The target is bS20, a protein of the small ribosomal subunit, here from an unclassified gammaproteobacterium. Its binding site spans a largely helical surface and a short loop.

Target sequence: MANTKQAEKRNRQNEKNRQNNKWQISRMRTAIKNVRLQIAAKDYAESMNAFKIATSFIDRLESKGKIHCNTAARLKSRLNAAIKALLPVADAS

Starting binder, a nanobody: DVQLQESGGGLVQAGGSLRLSCAASGSISDMLLVGWWRQAPGKEREFVARILLAEDPDLADSVKGRFTISIDSAENTLALQMNRLKPEDTAVYYCFARYDDDYWGQGTQVTVSS

Structure prediction before any mutation:
Amino acid sequence: MANTKQAEKRNRQNEKNRQNNKWQISRMRTAIKNVRLQIAAKDYAESMNAFKIATSFIDRLESKGKIHCNTAARLKSRLNAAIKALLPVADAS
Amino acid sequence: DVQLQESGGGLVQAGGSLRLSCAASGSISDMLLVGWWRQAPGKEREFVARILLAEDPDLADSVKGRFTISIDSAENTLALQMNRLKPEDTAVYYCFARYDDDYWGQGTQVTVSS
């Protein structure tokens, strides 16, 4: 009986963890999609705003060990570069 | 609960090619990460190739230029094209998915003879 109740509690915690992971992945995907939509709209200010939100989700997944640090850095760098490409070329070094 | 099934393994001569495929019960496009790991006898499982968010591929240095990883959205499969195979590529190849949890396939044997 006690082992069965502990197994049921562990199963419920595992399912809650899976739902939390699913939710965080979905929120990050939506945030990145919004960055890309704003880039396509050529809206630098909204792209940067969306990028800050996406970065917070990427960093959260990285801190949980779901994304390797090099992978997270590469993803953020690629998004940032795409946003900066909206700026006039004379500004680029 | 995602289930992964590998196929395409087998025996091939050095210099040859094989294409591995991994069928998934969940949508691969929704997953955080999908990829391939391999384990040779007496060695630890090692990274081969992965795709982040269905669009950002990365490959181990030892297979860059020889292996290509891709997703077929219509068939909902992950593929690993392995060219110019070497005896050192002999291993069990595992499909991996990270979504709401981490999932591994059963593995498929690839044997490269000299």
């Amino acid at each position: 009986m006690a082992n069965t109740k502990q197994a049921e509690k562990r199963n419920r915690q595992n399912e809650k963890n899976r739902q939390n992971n699913k939710w965080q992945i979905s929120r990050m995907r939506t945030a990145i999609k919004n960055v890309r939509l704003q880039i396509a709209a050529k809206d630098y200010a909204e792209s940067m705003n969306a990028f800050k939100i996406a970065t917070s989700f990427i960093d959260r997944l990285e801190s949980k060990g779901k994304i390797h640090c090099n992978t997270a850095a590469r993803l953020k760098s690629r998004l940032n570069a795409a946003i900066k490409a909206l700026l006039p070329v004379a500004d680029a070094s | 609960d995602v289930q992964l099934q590998e196929s395409g393994g087998g025996l091939v001569q050095a210099g040859g090619s094989l294409r591995l495929s991994c069928a998934a019960s969940g949508s691969i496009s929704d997953m955080l990460l999908v990829g391939w790991w391999r384990q040779a006898p007496g060695k630890e499982r090692e990274f081969v190739a992965r795709i982040l968010l269905a669009e950002d591929p990365d490959l181990a240095d030892s297979v860059k230029g020889r292996f290509t990883i891709s997703i077929d959205s219509a068939e909902n499969t992950l593929a690993l094209q392995m060219n110019r195979l070497k005896p050192e590529d002999t291993a069990v190849y595992y499909c991996f998915a990270r979504y709401d949890d981490d999932y591994w396939g059963q593995g498929t044997q690839v044997t490269v003879s000299s």

Numbering runs sequentially along each chain, without an antibody scheme. The target's site includes Arg18, Asn21, Lys22, Ile25, Met28, Arg29, Ile32, Arg36, Thr71, Arg74, Leu75 and Arg78 in helices, and Gly65, Lys66 and Ile67 in the loop. Substitutions are always in the nanobody, mostly in its binding loops, CDR1 to CDR3. The structures and binding effects described here, however plausible, are computed rather than measured.

## Candidate 1: positions 52, 55 and 103

Histidine in place of Leu52, aspartate in place of Glu55 and arginine in place of Tyr103 are together likely to be detrimental to binding, relative to the starting design. In CDR2, Leu52 rests against the target's Thr71 and Glu55 forms a salt bridge with its Arg36, while CDR3's Tyr103 grazes its Arg18. The candidate has no reliable pose. A shorter acid or an added positive charge could be responsible, but the effects cannot be separated.

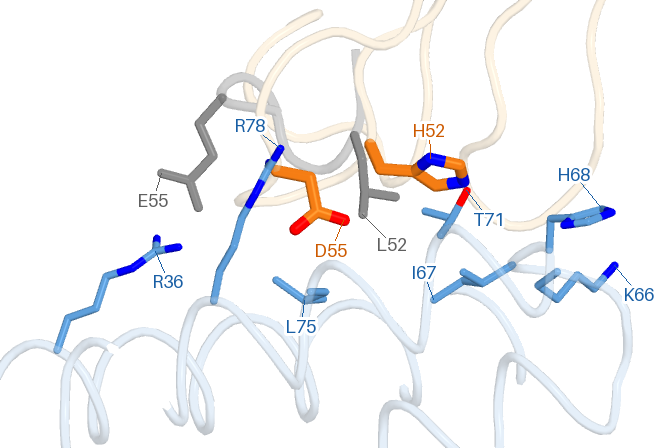
Asp55 and His52 laid onto the earlier pose near the target's Arg36 and Thr71, with old side chains gray, new ones orange and target residues blue. Each close-up shows one of several predicted models, with close polar atoms joined by dashes; the discussion ignores those that don't recur across predictions.

## Candidate 2: position 32

What proline in place of Leu32 does to predicted binding is weaken it. This CDR1 leucine nestles against the target's Ile25, Lys66 and Ile67, and with proline the complex cannot be placed with confidence. Proline has less reach and constrains the backbone, so it probably fills this hydrophobic spot poorly.

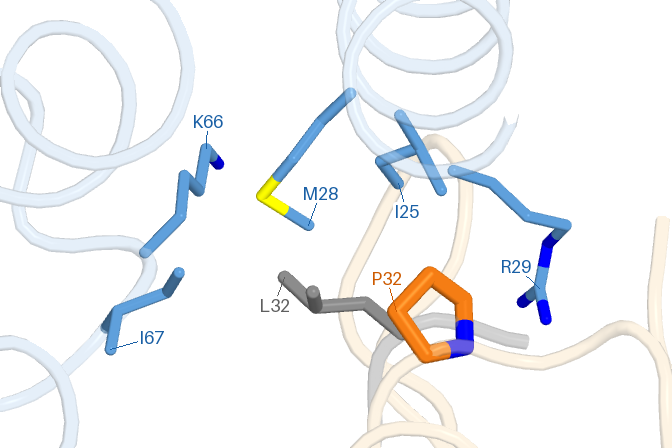
Proline in place of Leu32, laid onto the earlier pose near the target's Ile25, Lys66 and Ile67.

## Candidate 3: positions 53, 98 and 101

Isoleucine in place of Leu53, valine in place of Arg98 and proline in place of Asp101 seem, in the model, to disfavor complex formation. Leu53 lies against the target's Met28. In CDR3, Arg98 leans on the target's Lys66 and hydrogen-bonds to its backbone, and Asp101 touches the target's Arg18. Valine's side chain cannot make such a bond, though with no trustworthy pose, any of the substitutions could be the cause.

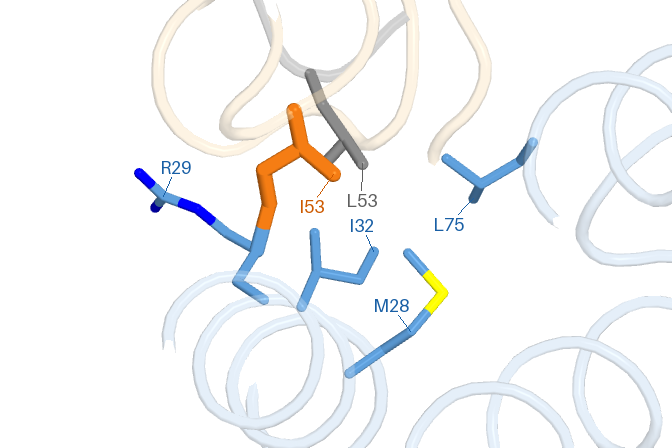
Isoleucine in place of Leu53, with the target's Met28, Arg29, Ile32 and Leu75.

## Candidate 4: position 32

Valine in place of Leu32 is likely to be detrimental to binding, and leaves the pose uncertain. Valine is hydrophobic but shorter than leucine. Together with the proline result, this suggests that spanning the target's Ile25, Lys66 and Ile67 takes the right length and shape as well as a nonpolar side chain.

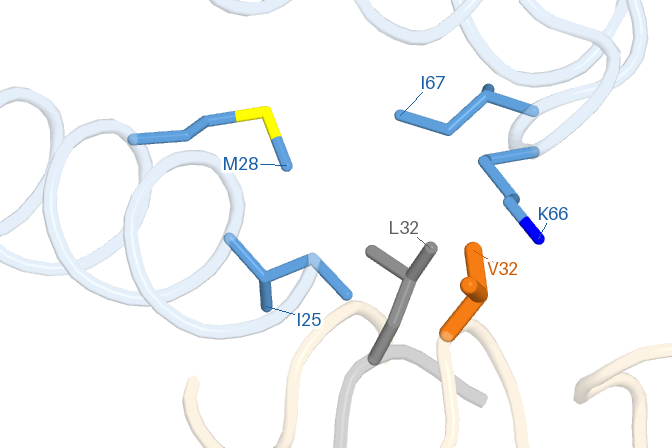
Valine in place of Leu32, with the target's Ile25, Met28, Lys66 and Ile67.

## Candidate 5: position 98

Asparagine in place of Arg98 is predicted to weaken binding. No dependable pose emerges. Asparagine can donate hydrogen bonds, but probably cannot reach the backbone of the target's Lys66 as arginine does. A long, positive side chain can evidently have a use even beside a lysine.

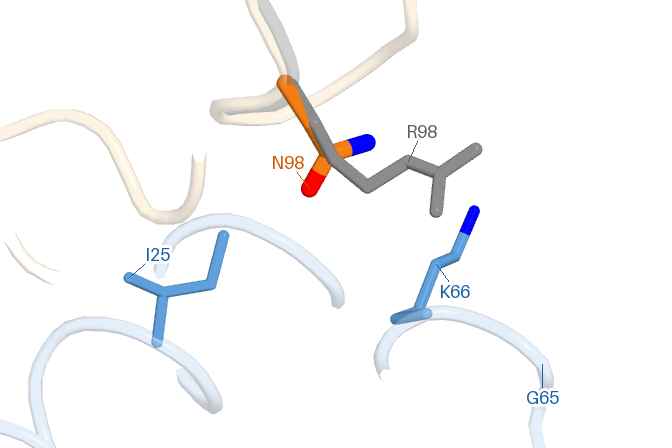
Asparagine in place of Arg98, laid onto the earlier pose near the target's Gly65 and Lys66.

## Candidate 6: positions 29, 99 and 100

Aspartate in place of Ser29, aspartate in place of Tyr99 and threonine in place of Asp100 seem to disfavor the modelled complex. Ser29, in CDR1, only brushes the target's Arg29. In CDR3, Tyr99 lies against the target's Lys22, while Asp100 contacts its Arg18 and Lys22 and makes a backbone hydrogen bond with its Asn21. The new pose is unresolved. Acids near basic residues look attractive, but may not repay the loss of an aromatic ring.

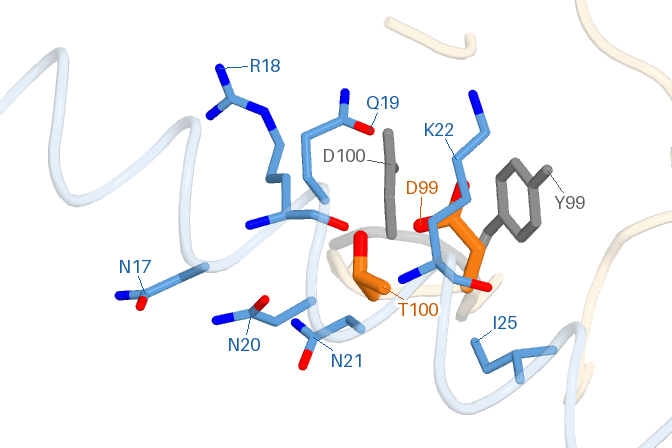
Thr100 and Asp99 laid onto the earlier pose near the target's Arg18, Asn21 and Lys22.

## Candidate 7: position 53

Isoleucine in place of Leu53, now alone, is likely to be detrimental to binding. Again there is no convincing pose. Isoleucine matches leucine in size but branches closer to the backbone, which may fit badly beside the target's Met28. The starting design remains the best design so far.

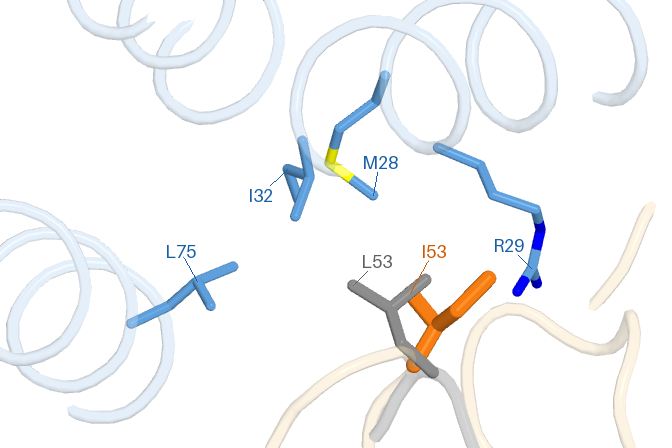
Isoleucine in place of Leu53, laid onto the earlier pose near the target's Met28 and Arg29.

## Candidate 8: positions 29, 50 and 58

What glycine in place of Ser29, histidine in place of Arg50 and asparagine in place of Asp58 do to predicted binding is strengthen it greatly. Gly29 makes a backbone hydrogen bond with the target's Arg29, which serine only grazed. In CDR2, Arg50 hydrogen-bonded to the target's Thr71 but held a positive charge near its Arg74; His50 just brushes Thr71. Asn58 gives up a salt bridge with that same Arg74, which gains a hydrogen bond with the backbone of the nanobody's Pro57.

Relief of charge repulsion and a more adaptable CDR1 backbone are plausible reasons, though neither is isolated. All three substitutions carry forward.

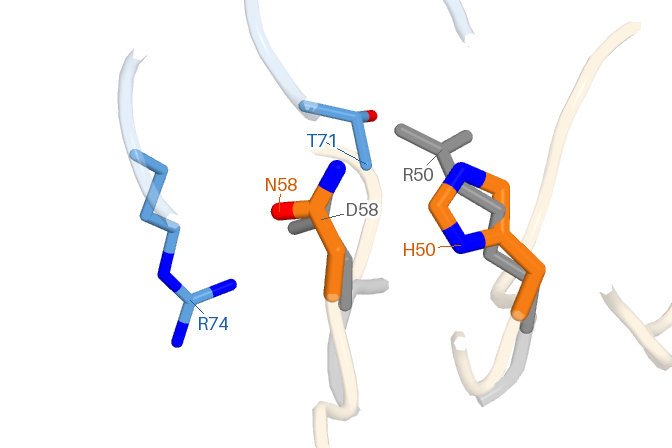
Histidine in place of Arg50 and asparagine in place of Asp58, with the target's Thr71 and Arg74.

## Candidate 9: position 53

Relative to the best design so far, proline in place of Leu53 seems, by prediction, to favor complex formation. Leucine touched the target's Met28, whereas proline sits against its Arg29 and makes a backbone hydrogen bond with it. Nearby, His50 settles onto the target's Thr71 and Glu55 onto its Leu75. Asp30 loses its backbone bond to the target's Arg29, and Asp56 its salt bridge with the target's Arg74. Proline may hold CDR2 in a useful shape that isoleucine does not, and it is kept.

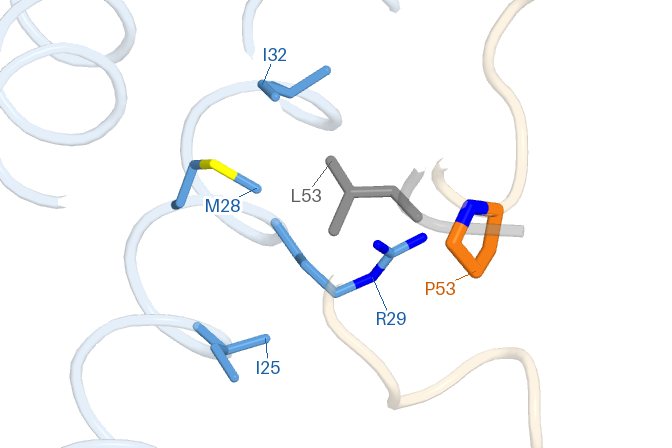
Proline in place of Leu53, with the target's Ile25, Met28, Arg29 and Ile32.

## Candidate 10: positions 29, 33 and 98

Serine in place of Gly29, phenylalanine in place of Leu33 and tyrosine in place of Arg98 are likely to be very detrimental to binding. Gly29 and Arg98 hydrogen-bond with the target's Arg29 and Lys66, respectively, while Leu33 in CDR1 scarcely meets that lysine. No credible pose remains. Losing those bonds or crowding the target's loop with rings could each explain it.

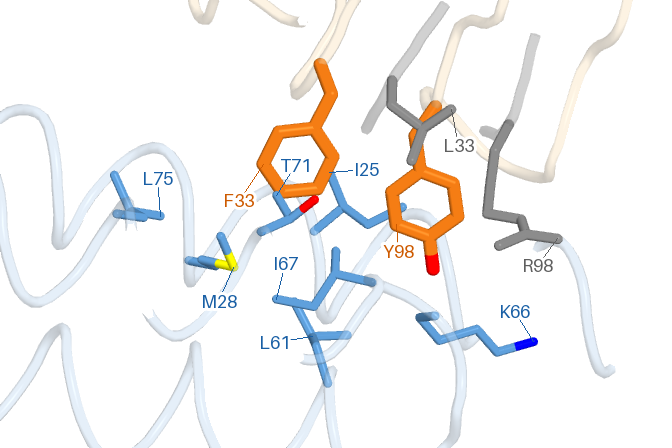
Tyrosine in place of Arg98 and phenylalanine in place of Leu33, near the target's Lys66 and Ile67.

## Candidate 11: positions 32, 56 and 101

Isoleucine in place of Leu32, arginine in place of Asp56 and glutamate in place of Asp101 are predicted to weaken binding sharply. Leu32 now contacts the target's Ile25, Met28, Lys66 and Ile67. Asp56, in CDR2, pairs with the target's Arg78, and Asp101 is in slight contact with its Arg18. The candidate's pose is uncertain. Turning a salt bridge into a meeting of like charges is an obvious suspect, although reshaping position 32 may also cost.

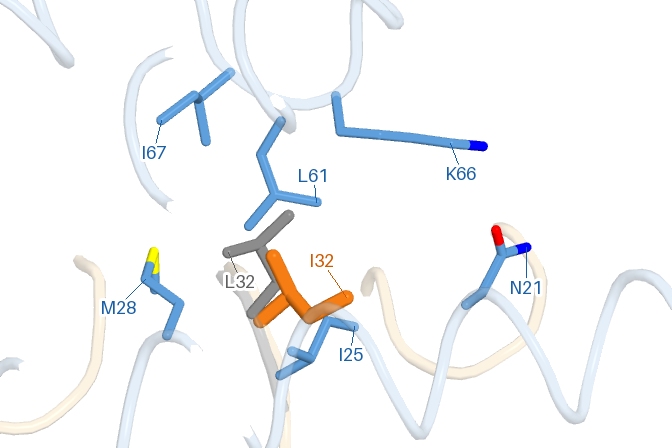
Isoleucine in place of Leu32, laid onto the earlier pose near the target's Ile25, Met28, Lys66 and Ile67.

## Candidate 12: positions 53, 58 and 100

Leucine in place of Pro53, aspartate in place of Asn58 and leucine in place of Asp100 seem to favor the modelled complex. Leu53 gives up proline's backbone bond but touches both Met28 and Arg29 of the target. Asp58 turns a hydrogen bond with the target's Arg74 into a salt bridge. Leu100 loses the backbone bond with the target's Asn21 but lies across that residue, Arg18 and Lys22, whose long carbon chains may suit a nonpolar partner.

Elsewhere, Asp30 regains its bond with the target's Arg29, Asp56 pairs with its Arg36, and Tyr99 shifts from its Lys22 to its Ile25. Glu55 leaves the target's Leu75, and Arg98 no longer packs against its Lys66. The three substitutions carry forward together as the best design so far.

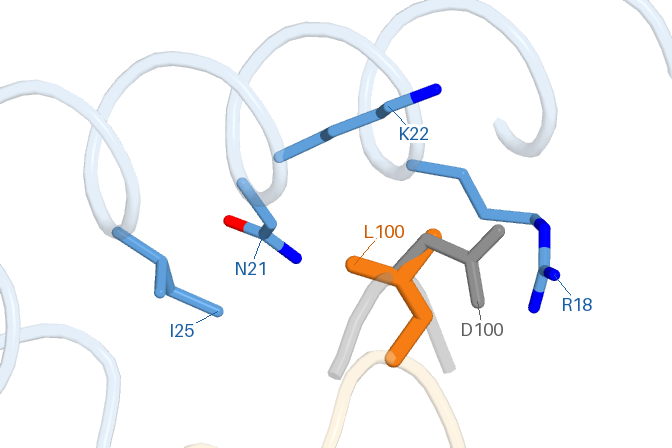
Leucine in place of Asp100, with the target's Arg18, Asn21, Lys22 and Ile25.

## Candidate 13: positions 56, 57 and 99

Arginine in place of Asp56, lysine in place of Pro57 and phenylalanine in place of Tyr99 are likely to be strongly detrimental to binding. Asp56 pairs with the target's Arg36, Pro57 makes a backbone hydrogen bond with its Arg78, and Tyr99 covers its Ile25. The candidate cannot be placed reliably. Adding positive charge among these arginines probably causes repulsion, though the lost tyrosine hydroxyl may matter too.

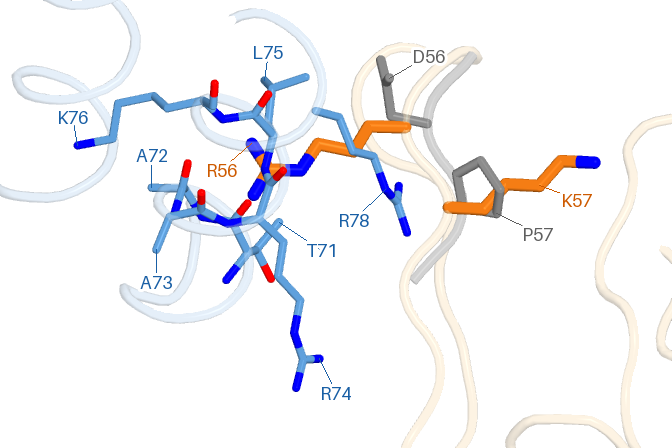
Arg56 and Lys57 laid onto the earlier pose near the target's Arg74, Leu75 and Arg78.

## Candidate 14: position 99

What alanine in place of Tyr99 does to predicted binding is weaken it severely. No firm pose is found. A methyl group presumably cannot cover the target's Ile25 as the broad tyrosine ring does.

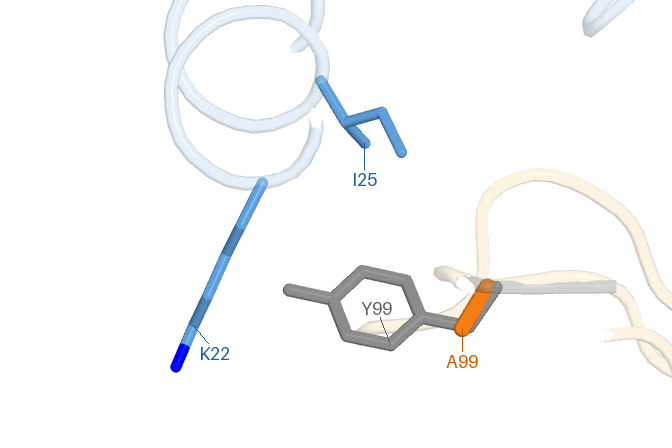
Alanine in place of Tyr99, with the target's Lys22 and Ile25.

## Candidate 15: positions 31, 50 and 99

Glutamate in place of Met31, glutamine in place of His50 and valine in place of Tyr99 seem to disfavor the modelled complex heavily. Met31, in CDR1, only skims the target's Arg29, but His50 both rests on and hydrogen-bonds to its Thr71, and Tyr99 meets its Ile25. The pose becomes doubtful, and removing either ring could be the reason.

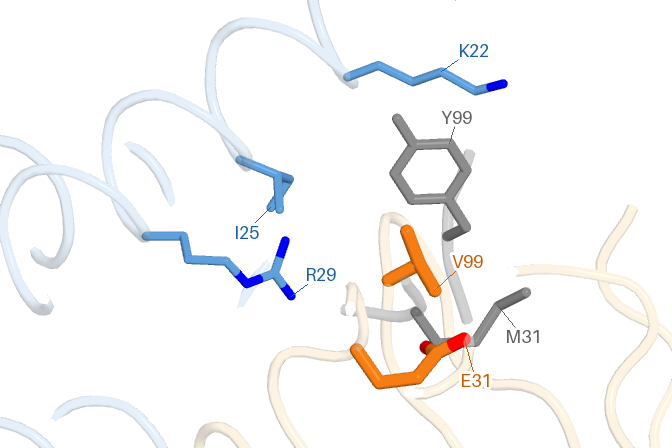
Valine in place of Tyr99 and glutamate in place of Met31, with the target's Lys22, Ile25 and Arg29.

## Candidate 16: position 58

Asparagine in place of Asp58 is likely to be highly detrimental to binding, and gives no secure pose. The amide keeps aspartate's size but lacks the charge for a salt bridge with the target's Arg74. The same substitution was part of candidate 8, so that predicted gain may have come despite it, or its effect may depend on the surrounding residues.

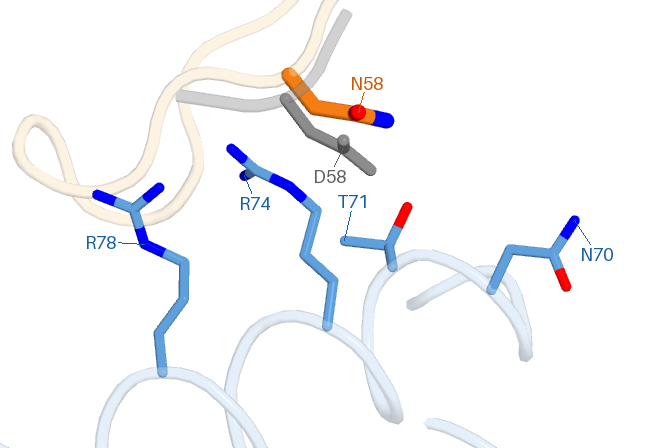
Asparagine in place of Asp58, with the target's Thr71, Arg74 and Arg78.

## Candidate 17: position 99

Asparagine in place of Tyr99 is expected to weaken binding greatly. The model again settles on no clear pose. A small polar amide is probably a poor partner for the target's hydrophobic Ile25.

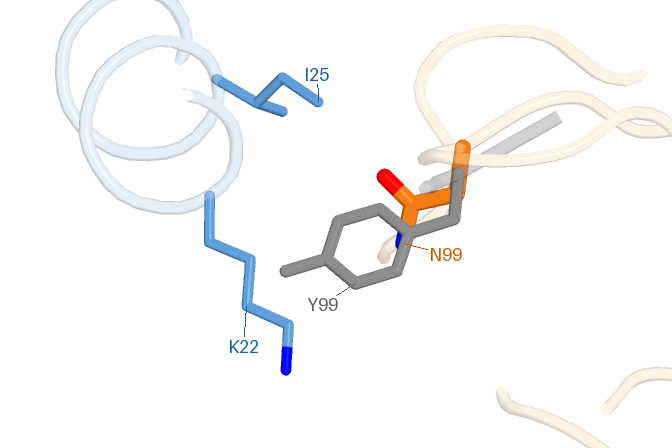
Asparagine in place of Tyr99, with the target's Lys22 and Ile25.

## Candidate 18: positions 52, 58 and 99

Glutamine in place of Leu52, glutamine in place of Asp58 and methionine in place of Tyr99 seem, by prediction, to disfavor complex formation strongly. Leu52 now lies against the target's Leu75, Asp58 pairs with its Arg74, and Tyr99 rests on its Ile25. No reliable pose results. A nonpolar contact, a charge pair and an aromatic contact are all disturbed, so none can be singled out.

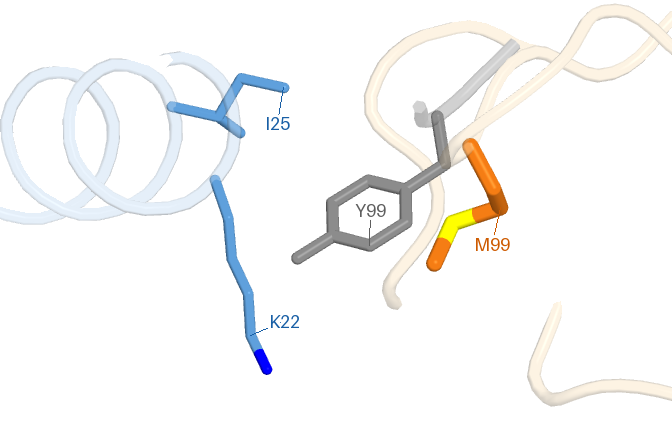
Methionine in place of Tyr99, laid onto the earlier pose near the target's Lys22 and Ile25.

## The resulting design

The best design overall is candidate 12, with a confidently modelled interface and far better predicted binding than the start. Its net substitutions are glycine in place of Ser29, histidine in place of Arg50 and leucine in place of Asp100.

Its sequence: DVQLQESGGGLVQAGGSLRLSCAASGSIGDMLLVGWWRQAPGKEREFVAHILLAEDPDLADSVKGRFTISIDSAENTLALQMNRLKPEDTAVYYCFARYLDDYWGQGTQVTVSS

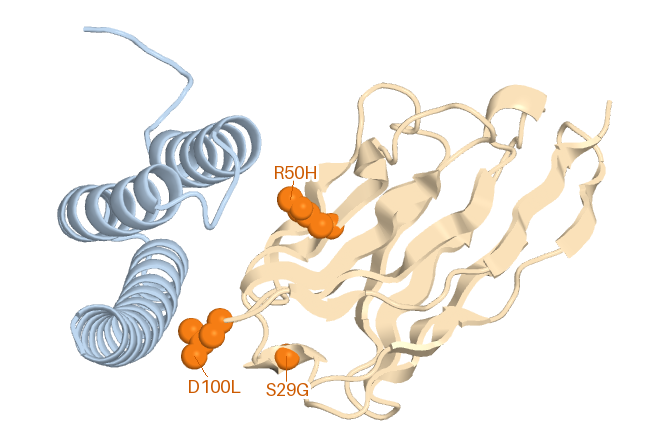
The whole final complex, with the target pale blue, the nanobody pale orange and side chains that differ from the start as orange spheres.

## What this target wants

The predictions favor well-fitted hydrophobic side chains: Leu32 against the target's Ile25, Lys66 and Ile67, Tyr99 on its Ile25, and Leu52 on its Leu75. Position 53, beside the target's Met28 and Arg29, accepts leucine or proline. Single substitutions support Leu32 and Tyr99 directly, whereas Gly29, His50 and Leu100 are favored only within combinations. These three offer, respectively, a backbone bond with the target's Arg29, a compact hydrogen-bonding ring at its Thr71, and a nonpolar surface for its Arg18 and Lys22.

The predictions also favor acids facing the target's arginines: Asp58 at Arg74 above all, with Asp56 at Arg36 and Asp101 at Arg18. The nanobody's Arg98 is a useful positive residue, apparently because it reaches the backbone of the target's Lys66.

They argue against shortening Leu32, Arg98 or Tyr99, placing isoleucine at 53, neutralizing Asp58 in this design and, less directly, putting positive charge at 50, 56 or 57.